# A nanobody against a DUF1579 domain-containing protein

The surface that this nanobody covered on its target, a DUF1579 domain-containing protein from Pseudomonadota, was built mostly from β-strands and neighbouring loops. It presented a mixture of aromatic rings, charged side chains and exposed backbone. All structures and binding effects described here were predicted by computation, and none was measured in an experiment.

Target sequence: MNPVDRFSIETHAGPYESWPGRSRVLVGGRPADVTVPGYTLLRQFETRAGYLLVTDYDCPFEEAVTFSLLSKDLGKVLAQRTVGAMYGSYWLDDVTWTDERRFTATFVDVDGRWEFTIRDWSLPFVFSRLKMARVASSDRA

Starting nanobody: QLQLVESGGGLVQAGGSMRLSCAASRNTGFNQAGWHRQAPGKQRELVAKIGNINTYYADSVKGRFTISRDNTKNTVYLQMNSLKVEDTAVYYCAAATPSSTYNYWGQGTQVTVSS

Modelled complex:
């Protein structure tokens, strides 16, 4: 939907390897009651369902990018999806919205795209509020 | 309308050094920036990345290249030492902010390493 500029995430003291795996979300510098994976806020968007924050770890040898859908009251995380980790380093390129509930993400030097859908609901342990699918760039039949 | 402008490219002999600069047209507070390169007929590849915390280097340039930034000048630098002929490419600066939807890219600067 629309990019916003109201969020940041906490900074951590001490050596990087000692940091917890999650960071508190800040709204205008004030702490919210939610955390997200990672240490760097890459993108932030307002959506009908709440706020989409995109973060990574700023890792020196491999990188993963997490998409976190927060509730409008910032009281909870509605869904999270992570791209990357063990088998490659993923540097986020674009996040493009195709409508109010769907966006795609691309990564620098990575073929294809990831398509996301924000669902109207979810069932715990069955399906996520945030659907994610990989689409290769050369999928012509 | 943010623009990234690369400078510092040119011709250098193998074993030499060169420093690339990438200046943003306005203060944006980049949370992520990097350098990519593309040799003729090859895919573009990530060379180095600098965030607020750490840096990353491709294996082919570790120990020879150093990325740095000056946030007060909105400028990212790539110091390239011990240059090799295979470092010949067009070098592109890329950067992003927390409120952008895409990476911003410069137009590229040619680096040519002659033996």
């Amino acid at each position: 939907m629309n990019p916003v500029d109201r969020f940041s995430i906490e900074t951590h003291a001490g050596p990087y390897e000692s940091w917890p795996g999650r960071s508190r979300v800040l709204v205008g510098g004030r702490p919210a009651d939610v955390t997200v994976p990672g240490y760097t806020l890459l993108r932030q968007f307002e959506t009908r369902a709440g706020y989409l924050l995109v973060t990574d770890y700023d890792c020196p040898f491999e990188e993963a990018v997490t998409f976190s859908l927060l509730s409008k009251d910032l009281g909870k995380v509605l869904a999270q999806r992570t791209v990357g980790a063990m088998y490659g380093s993923y540097w986020l390129d674009d996040v493009t919205w195709t409508d109010e509930r769907r966006f795609t993400a691309t990564f620098v030097d990575v073929d294809g795209r990831w398509e996301f859908t924000i669902r109207d609901w979810s069932l715990p342990f069955v399906f996520s509020r945030l659907k994610m699918a990989r689409v290769a760039s050369s999928d012509r039949a | 309308q943010l623009q990234l402008v690369e400078s510092g490219g040119g011709l250098v002999q193998a074993g030499g050094s060169m420093r690339l600069s990438c200046a943003a047209s306005r203060n944006t507070g980049f949370n992520q920036a990097g350098w990519h390169r593309q040799a003729p007929g090859k895919q573009r590849e990530l060379v180095a990345k600098i965030g607020n915390i750490n840096t990353y280097y491709a294996d082919s340039v570790k120990g020879r290249f150093t990325i740095s930034r000056d946030n007060t000048k909105n400028t990212v630098y790539l110091q390239m030492n011990s240059l090799k002929v295979e470092d010949t490419a067009v070098y592109y600066c890329a950067a992003a902010t927390p409120s952008s939807t895409y990476n911003y890219w410069g137009q590229g600067t040619q680096v040519t390493v002659s033996s």

Residues are numbered sequentially along each chain, without an antibody numbering scheme. Of the nanobody's binding loops, CDR1 lay against target T40, L41 and W91, CDR2 gathered around target D58, and CDR3 ran along target L92 to V95. Every mutation was made in the nanobody, on the parent sequence, meaning the best design up to that point.

## CDR3 and CDR2 around target W91 to V95

The first variant carried Y102->F, which removed the hydroxyl from a CDR3 tyrosine resting against target D94. Predicted binding was on par with that of the parent sequence, which was retained. Phenylalanine kept the D94 contact, suggesting that the ring was sufficient there. Binder Q32 lost its hydrogen bond to target W91 at no evident cost.

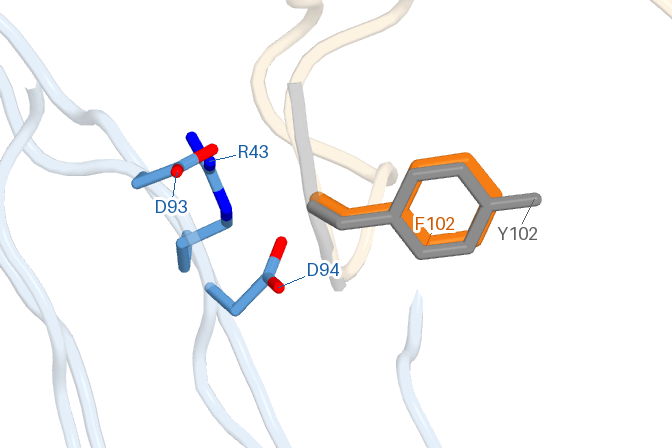
Y102->F beside target R43, D93 and D94, with the old side chain in gray, the new one in orange and target residues in blue. The close-ups each come from a single predicted structure, whose polar contacts are dashed; only those that persist from model to model count as bonds in the text.

T101->W enlarged a CDR3 threonine that touched target P3 and F45 and shared a backbone hydrogen bond with target V95. This variant was predicted to bind far more loosely, and no reliable complex emerged. A residue held by its backbone has little freedom to move aside, so the bulky indole probably could not be accommodated.

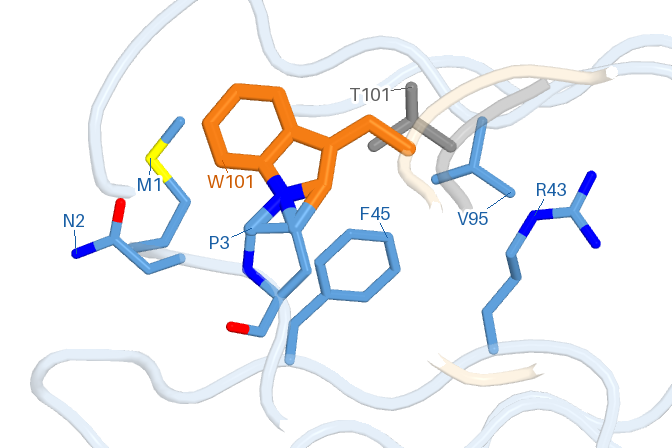
T101->W among target P3, R43, F45 and V95.

In CDR2, K49->I replaced a lysine that formed a salt bridge with target E63 and lay against target W91. The prediction was a large reduction in binding, with the nanobody's position left uncertain. Isoleucine is uncharged and branches close to the backbone, so it may have lacked both the charge and the reach that suited this site.

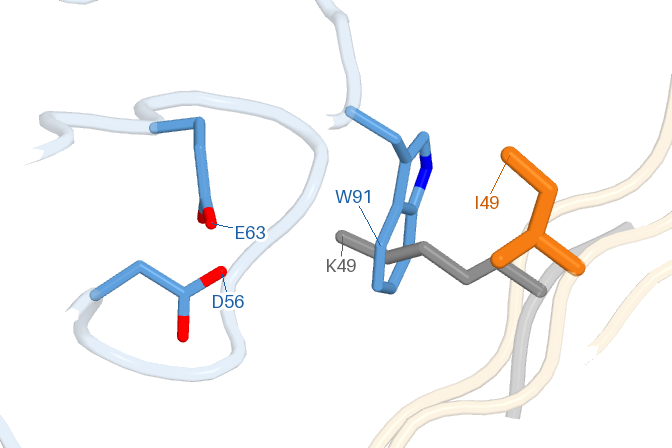
K49->I near target D56, E63 and W91.

K49->M offered the same target residues, E63 and W91, a neutral, unbranched chain closer to lysine in shape. Modelled binding was much worse than that of the parent sequence, again without a dependable structure. A flexible chain was apparently not enough, which pointed to a role for lysine's charged amino group in this acidic neighbourhood.

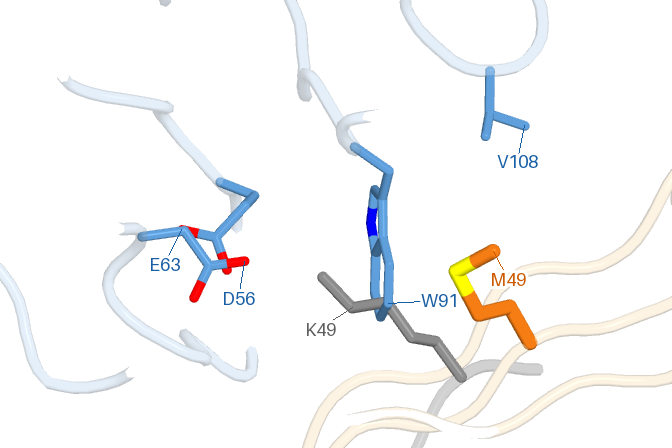
K49->M with target D56, E63, W91 and V108.

Back in CDR3, T101->Y put a phenol ring where threonine had met target P3, F45 and V95. The variant was expected to bind more loosely. Tyrosine touched target P3 and W97 but gave up F45 and the backbone bond to V95, while binder Q32 and I53 also lost contacts. The ring seemed to find room only by pulling the loop off the target strand.

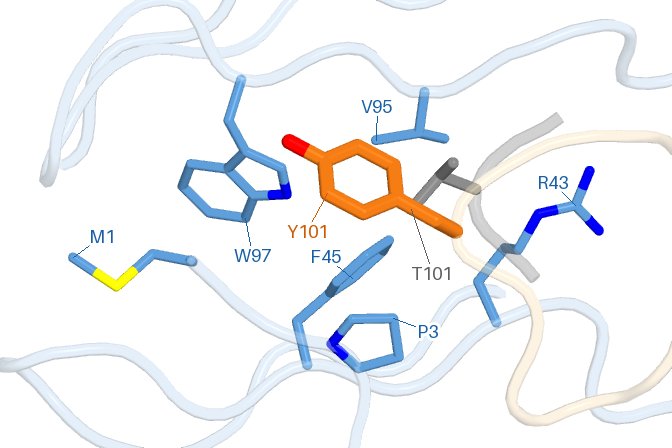
T101->Y surrounded by target P3, F45, V95 and W97.

N103->W altered a CDR3 asparagine whose side chain hydrogen-bonded to target D93 and the backbone of L92, while its own backbone bonded to target D93 and D94. The computed effect was a sharp drop in binding. No trustworthy pose was available to inspect, but tryptophan may have been too large to let the backbones stay paired.

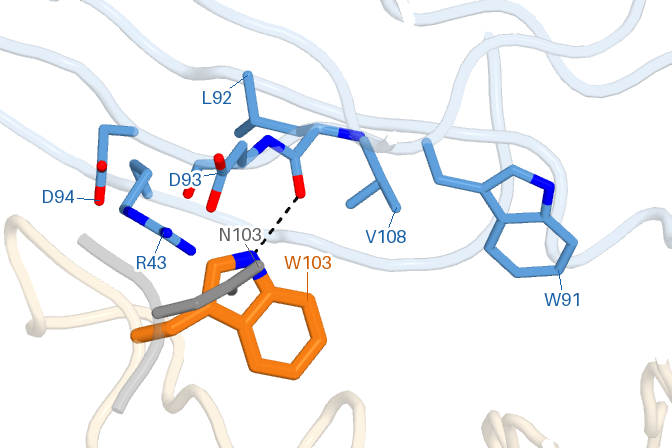
N103->W alongside target W91, L92, D93 and D94.

N103->S shortened that asparagine, placing a hydroxyl beside target L92, D93 and D94. Predicted binding was far better than before, and this variant became the parent sequence. Serine preserved the existing bonds and added hydrogen bonds to target W91 and the backbone of D93. Binder Q32 traded its bond to target W91 for one to R43 and touched target L42. Binder Y56 met target F61, and binder L46 left W91. Removing an awkwardly fitting amide may have let the wider interface settle.

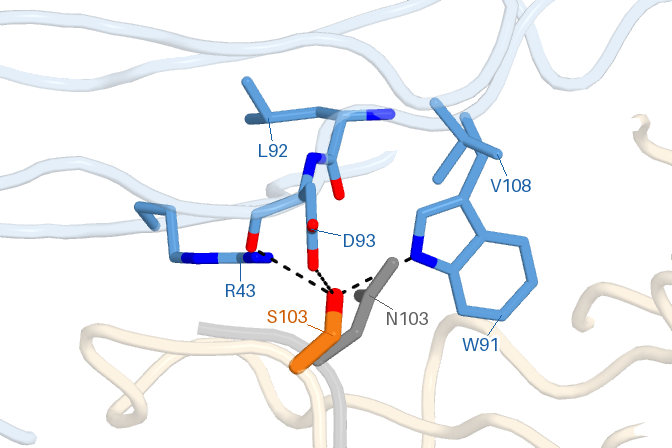
N103->S with target R43, W91, L92 and D93.

## The borders of target W91, P60 and D5

A33->I added bulk to a CDR1 alanine that only grazed target W91. The variant was predicted to hold the target far more loosely, and it could not be placed with confidence. So slight a contact did not explain the loss, although isoleucine might have crowded W91 or disturbed the nanobody's own packing.

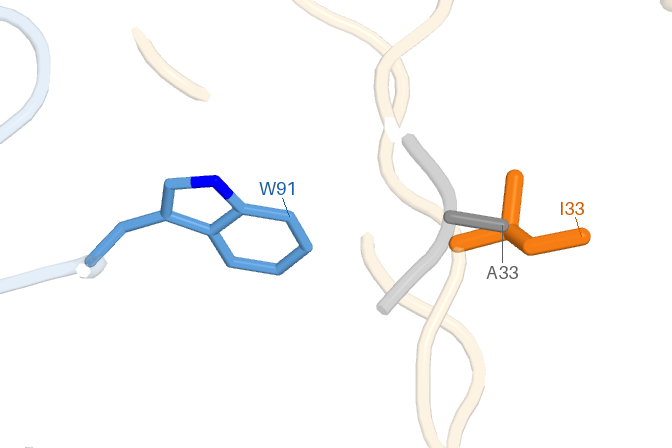
A33->I next to target W91.

T55->W introduced a large ring at a CDR2 position in marginal contact with target P60. By prediction it did essentially nothing to binding, and it was not kept. Tryptophan remained at the fringe of P60, and binder Y56 lost its contacts with target P60 and F61. The position probably faced too far outward for added bulk to help.

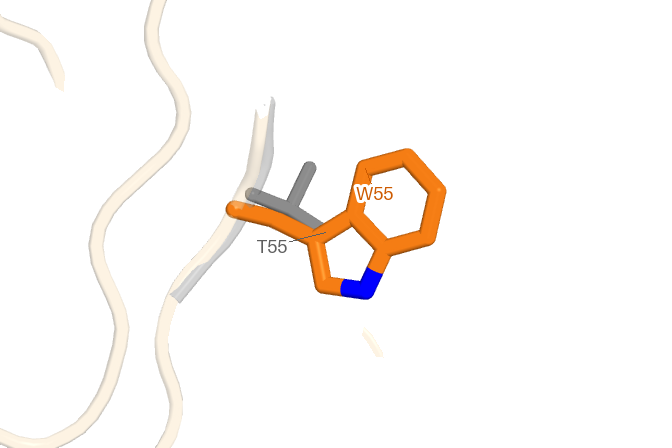
T55->W, with no target residue close enough to be drawn.

Y56->R + A96->Y + Y102->F changed CDR2 and CDR3 together. Binder Y56 had rested on target P60, F61 and S89, A96 had brushed target R43, and Y102 had covered target D94. Computed binding was far worse than that of the parent sequence, and the pose was unresolved. Since Y102->F had been neutral in the starting design, suspicion fell on the other two mutations, whose effects could not be separated.

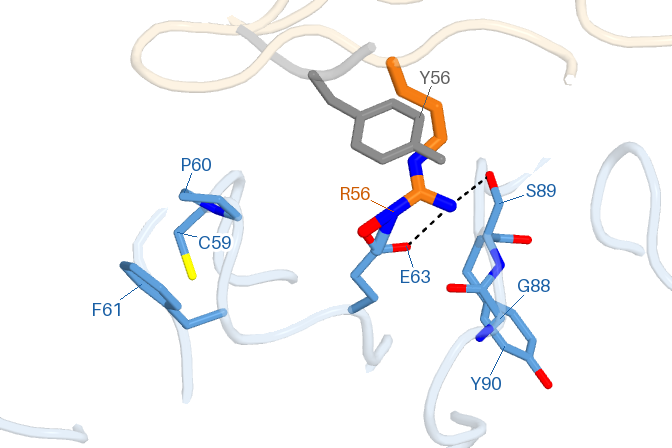
Y56->R near target P60, F61, E63 and S89.

S99->I placed a hydrophobic side chain where a CDR3 serine touched target D5. The variant was modelled as binding more loosely. Isoleucine still met D5, and binder L46 and S100 gained contacts with target D109 and R43 respectively, but binder Q32 lost its hydrogen bond to R43. That loss, or the cost of shielding a carboxylate from water, may have outweighed the gains.

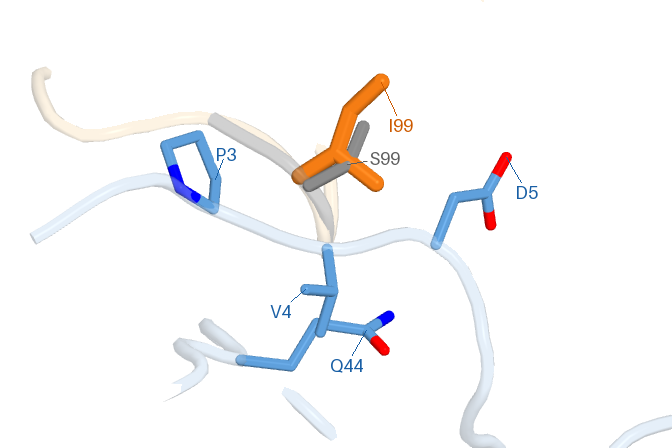
S99->I beside target P3, V4, D5 and Q44.

K49->E + S99->T + Y102->R reversed the charge facing target E63 and W91, added a methyl group beside target D5, and replaced the ring on target D94. The prediction was a severe loss of binding, with no credible complex. Repulsion between binder E49 and target E63 would fit the earlier lysine substitutions, though this combination did not isolate it.

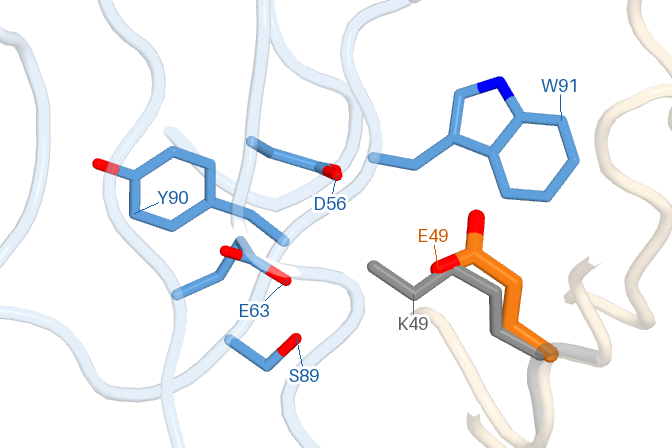
K49->E, laid onto the parent's pose, with target D56, E63, S89, Y90 and W91.

## The strands around target R43 and D93

T101->S removed a methyl group from the threonine that, in the current parent, touched target F45 and paired with the backbone of target V95. Predicted binding was better than that of the parent sequence, so S101 was carried forward alongside S103. Serine kept both interactions, leaving the gain unexplained by contacts alone. Together with the tryptophan and tyrosine results, it suggested a cramped site that suited a small residue.

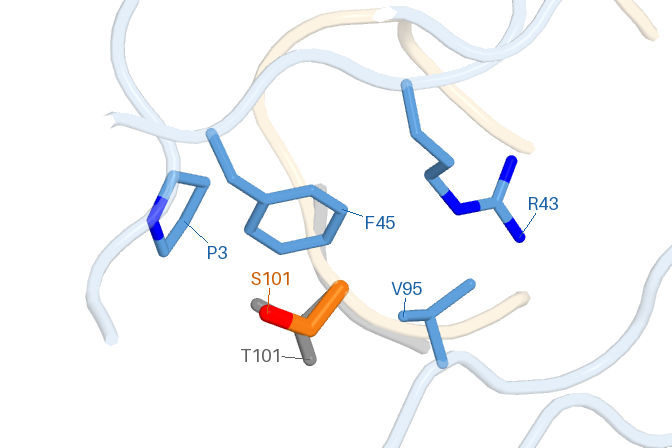
T101->S among target P3, R43, F45 and V95.

N31->S shortened a CDR1 asparagine that leaned on target T40 and hydrogen-bonded to the backbone of target L41. The variant was expected to bind less tightly and was set aside. Serine touched target L42 instead, while binder K49 lost hydrogen bonds to target S89 and Y90, and binder Y56 left S89. In this background, serine apparently could not replace the asparagine's bond to the strand.

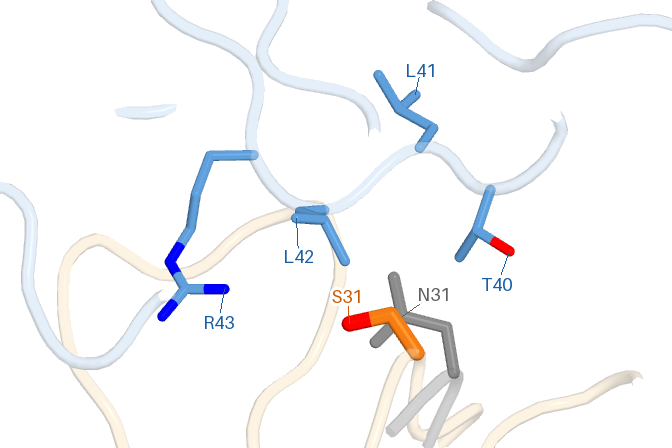
N31->S along target T40, L41, L42 and R43.

S103->L exchanged the hydroxyl that bonded to target W91, L92 and D93 for a branched hydrocarbon. The calculation showed little change in binding, and the parent kept serine. Leucine nestled against target W91 and D93, with backbone bonds to D93 and D94, so hydrophobic packing plausibly compensated for the missing polar bonds. Losses elsewhere included the salt bridge from binder K49 to target E63, suggesting that lysine's value went beyond that one pairing.

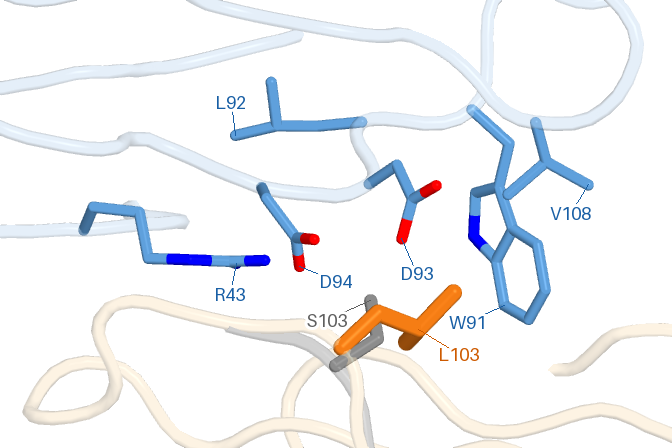
S103->L with target W91, L92, D93 and D94.

N31->S + N52->L + S103->L combined two previously tried mutations with one in CDR2. Binder N31 had contacted target T40 and L41, N52 had bonded through its backbone to target D58, and S103 had bonded to target W91, L92 and D93. Modelled binding was better than that of the parent sequence, and all three mutations were carried forward.

Binder L52 kept the backbone bond and now packed against target Y39, T40 and D58. Binder S31 touched target L42 and hydrogen-bonded to its backbone, while L103 again lay on target W91 and D93. Binder I53 left target Y39, and K49 lost its bonds to target S89 and Y90. The added packing at position 52 was a plausible contributor, but N52->L was never tested alone, so the gain belonged to the combination.

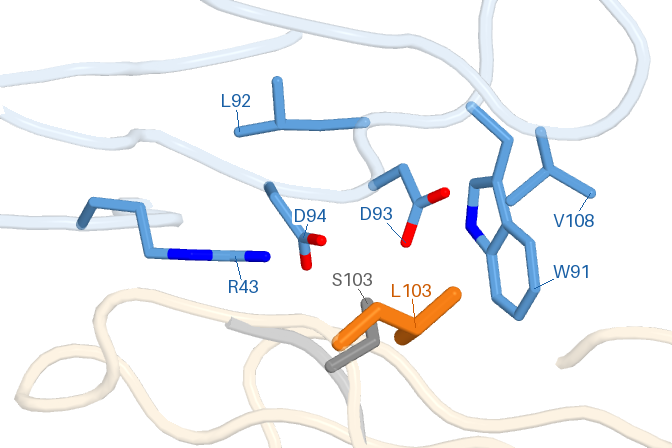
S103->L within the combined variant, near target R43, W91, D93 and V108.

Q32->Y replaced a CDR1 glutamine that sat against target L42 and W91 and hydrogen-bonded to target R43 and the backbone of L92. The variant was predicted to bind much more loosely and gave no reliable pose. Glutamine had linked two stretches of the target, and a rigid, wider ring probably could neither fit the gap nor reproduce those bonds.

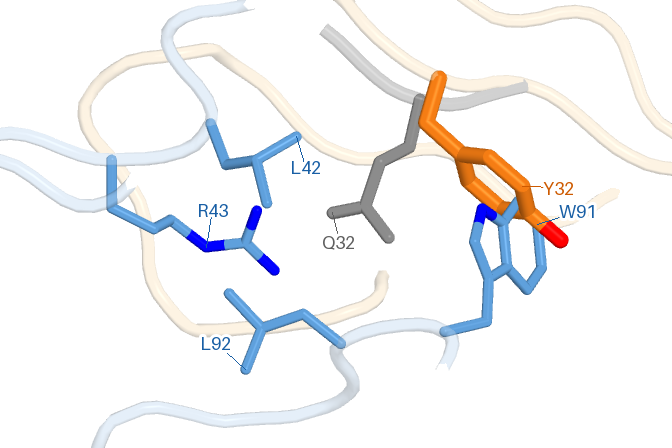
Q32->Y, laid onto the parent's pose, with target L42, R43, W91 and L92.

## The interface as a whole

The best design overall carried N31->S + N52->L + T101->S + N103->L relative to the start. It was predicted to bind far better than the starting nanobody, and its interface was modelled with confidence.

Final sequence: QLQLVESGGGLVQAGGSMRLSCAASRNTGFSQAGWHRQAPGKQRELVAKIGLINTYYADSVKGRFTISRDNTKNTVYLQMNSLKVEDTAVYYCAAATPSSSYLYWGQGTQVTVSS

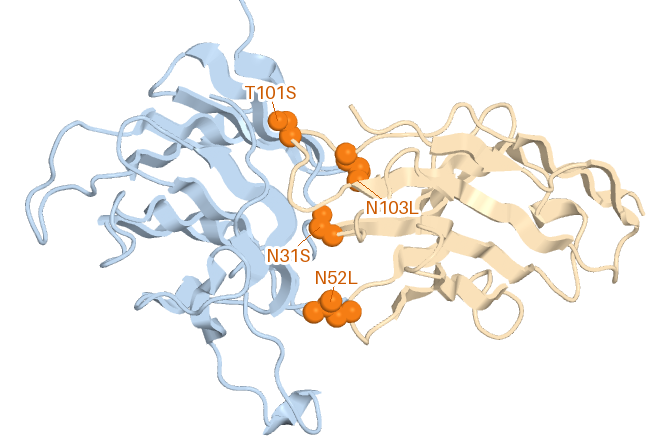
The whole final complex, with the target in pale blue, the nanobody in pale orange and side chains that differ from the start as orange spheres.

The predictions favored a CDR3 that lay close enough to pair its backbone with the target's: binder P98 with target Q44, position 101 with target V95, and position 103 with target D93. Serine was the best residue tried at 101. At 103, serine's hydrogen bonds and leucine's packing served about equally, and at 102 either tyrosine or phenylalanine sufficed.

Around target W91, the predictions favored keeping binder Q32 for its polar links, a small A33 and a positively charged K49. Around target D58, the best design used backbone bonds from binder positions 52 to 54, with hydrophobic L52 against target Y39 and T40, and I53 against target Y16 and W19. Serine at binder position 31 was favored only in company with L52 and L103.

The nanobody changes to avoid, by these predictions, were large aromatic residues at 32 and 101, tryptophan at 103, isoleucine at 33 or 99, and replacement of the lysine at 49.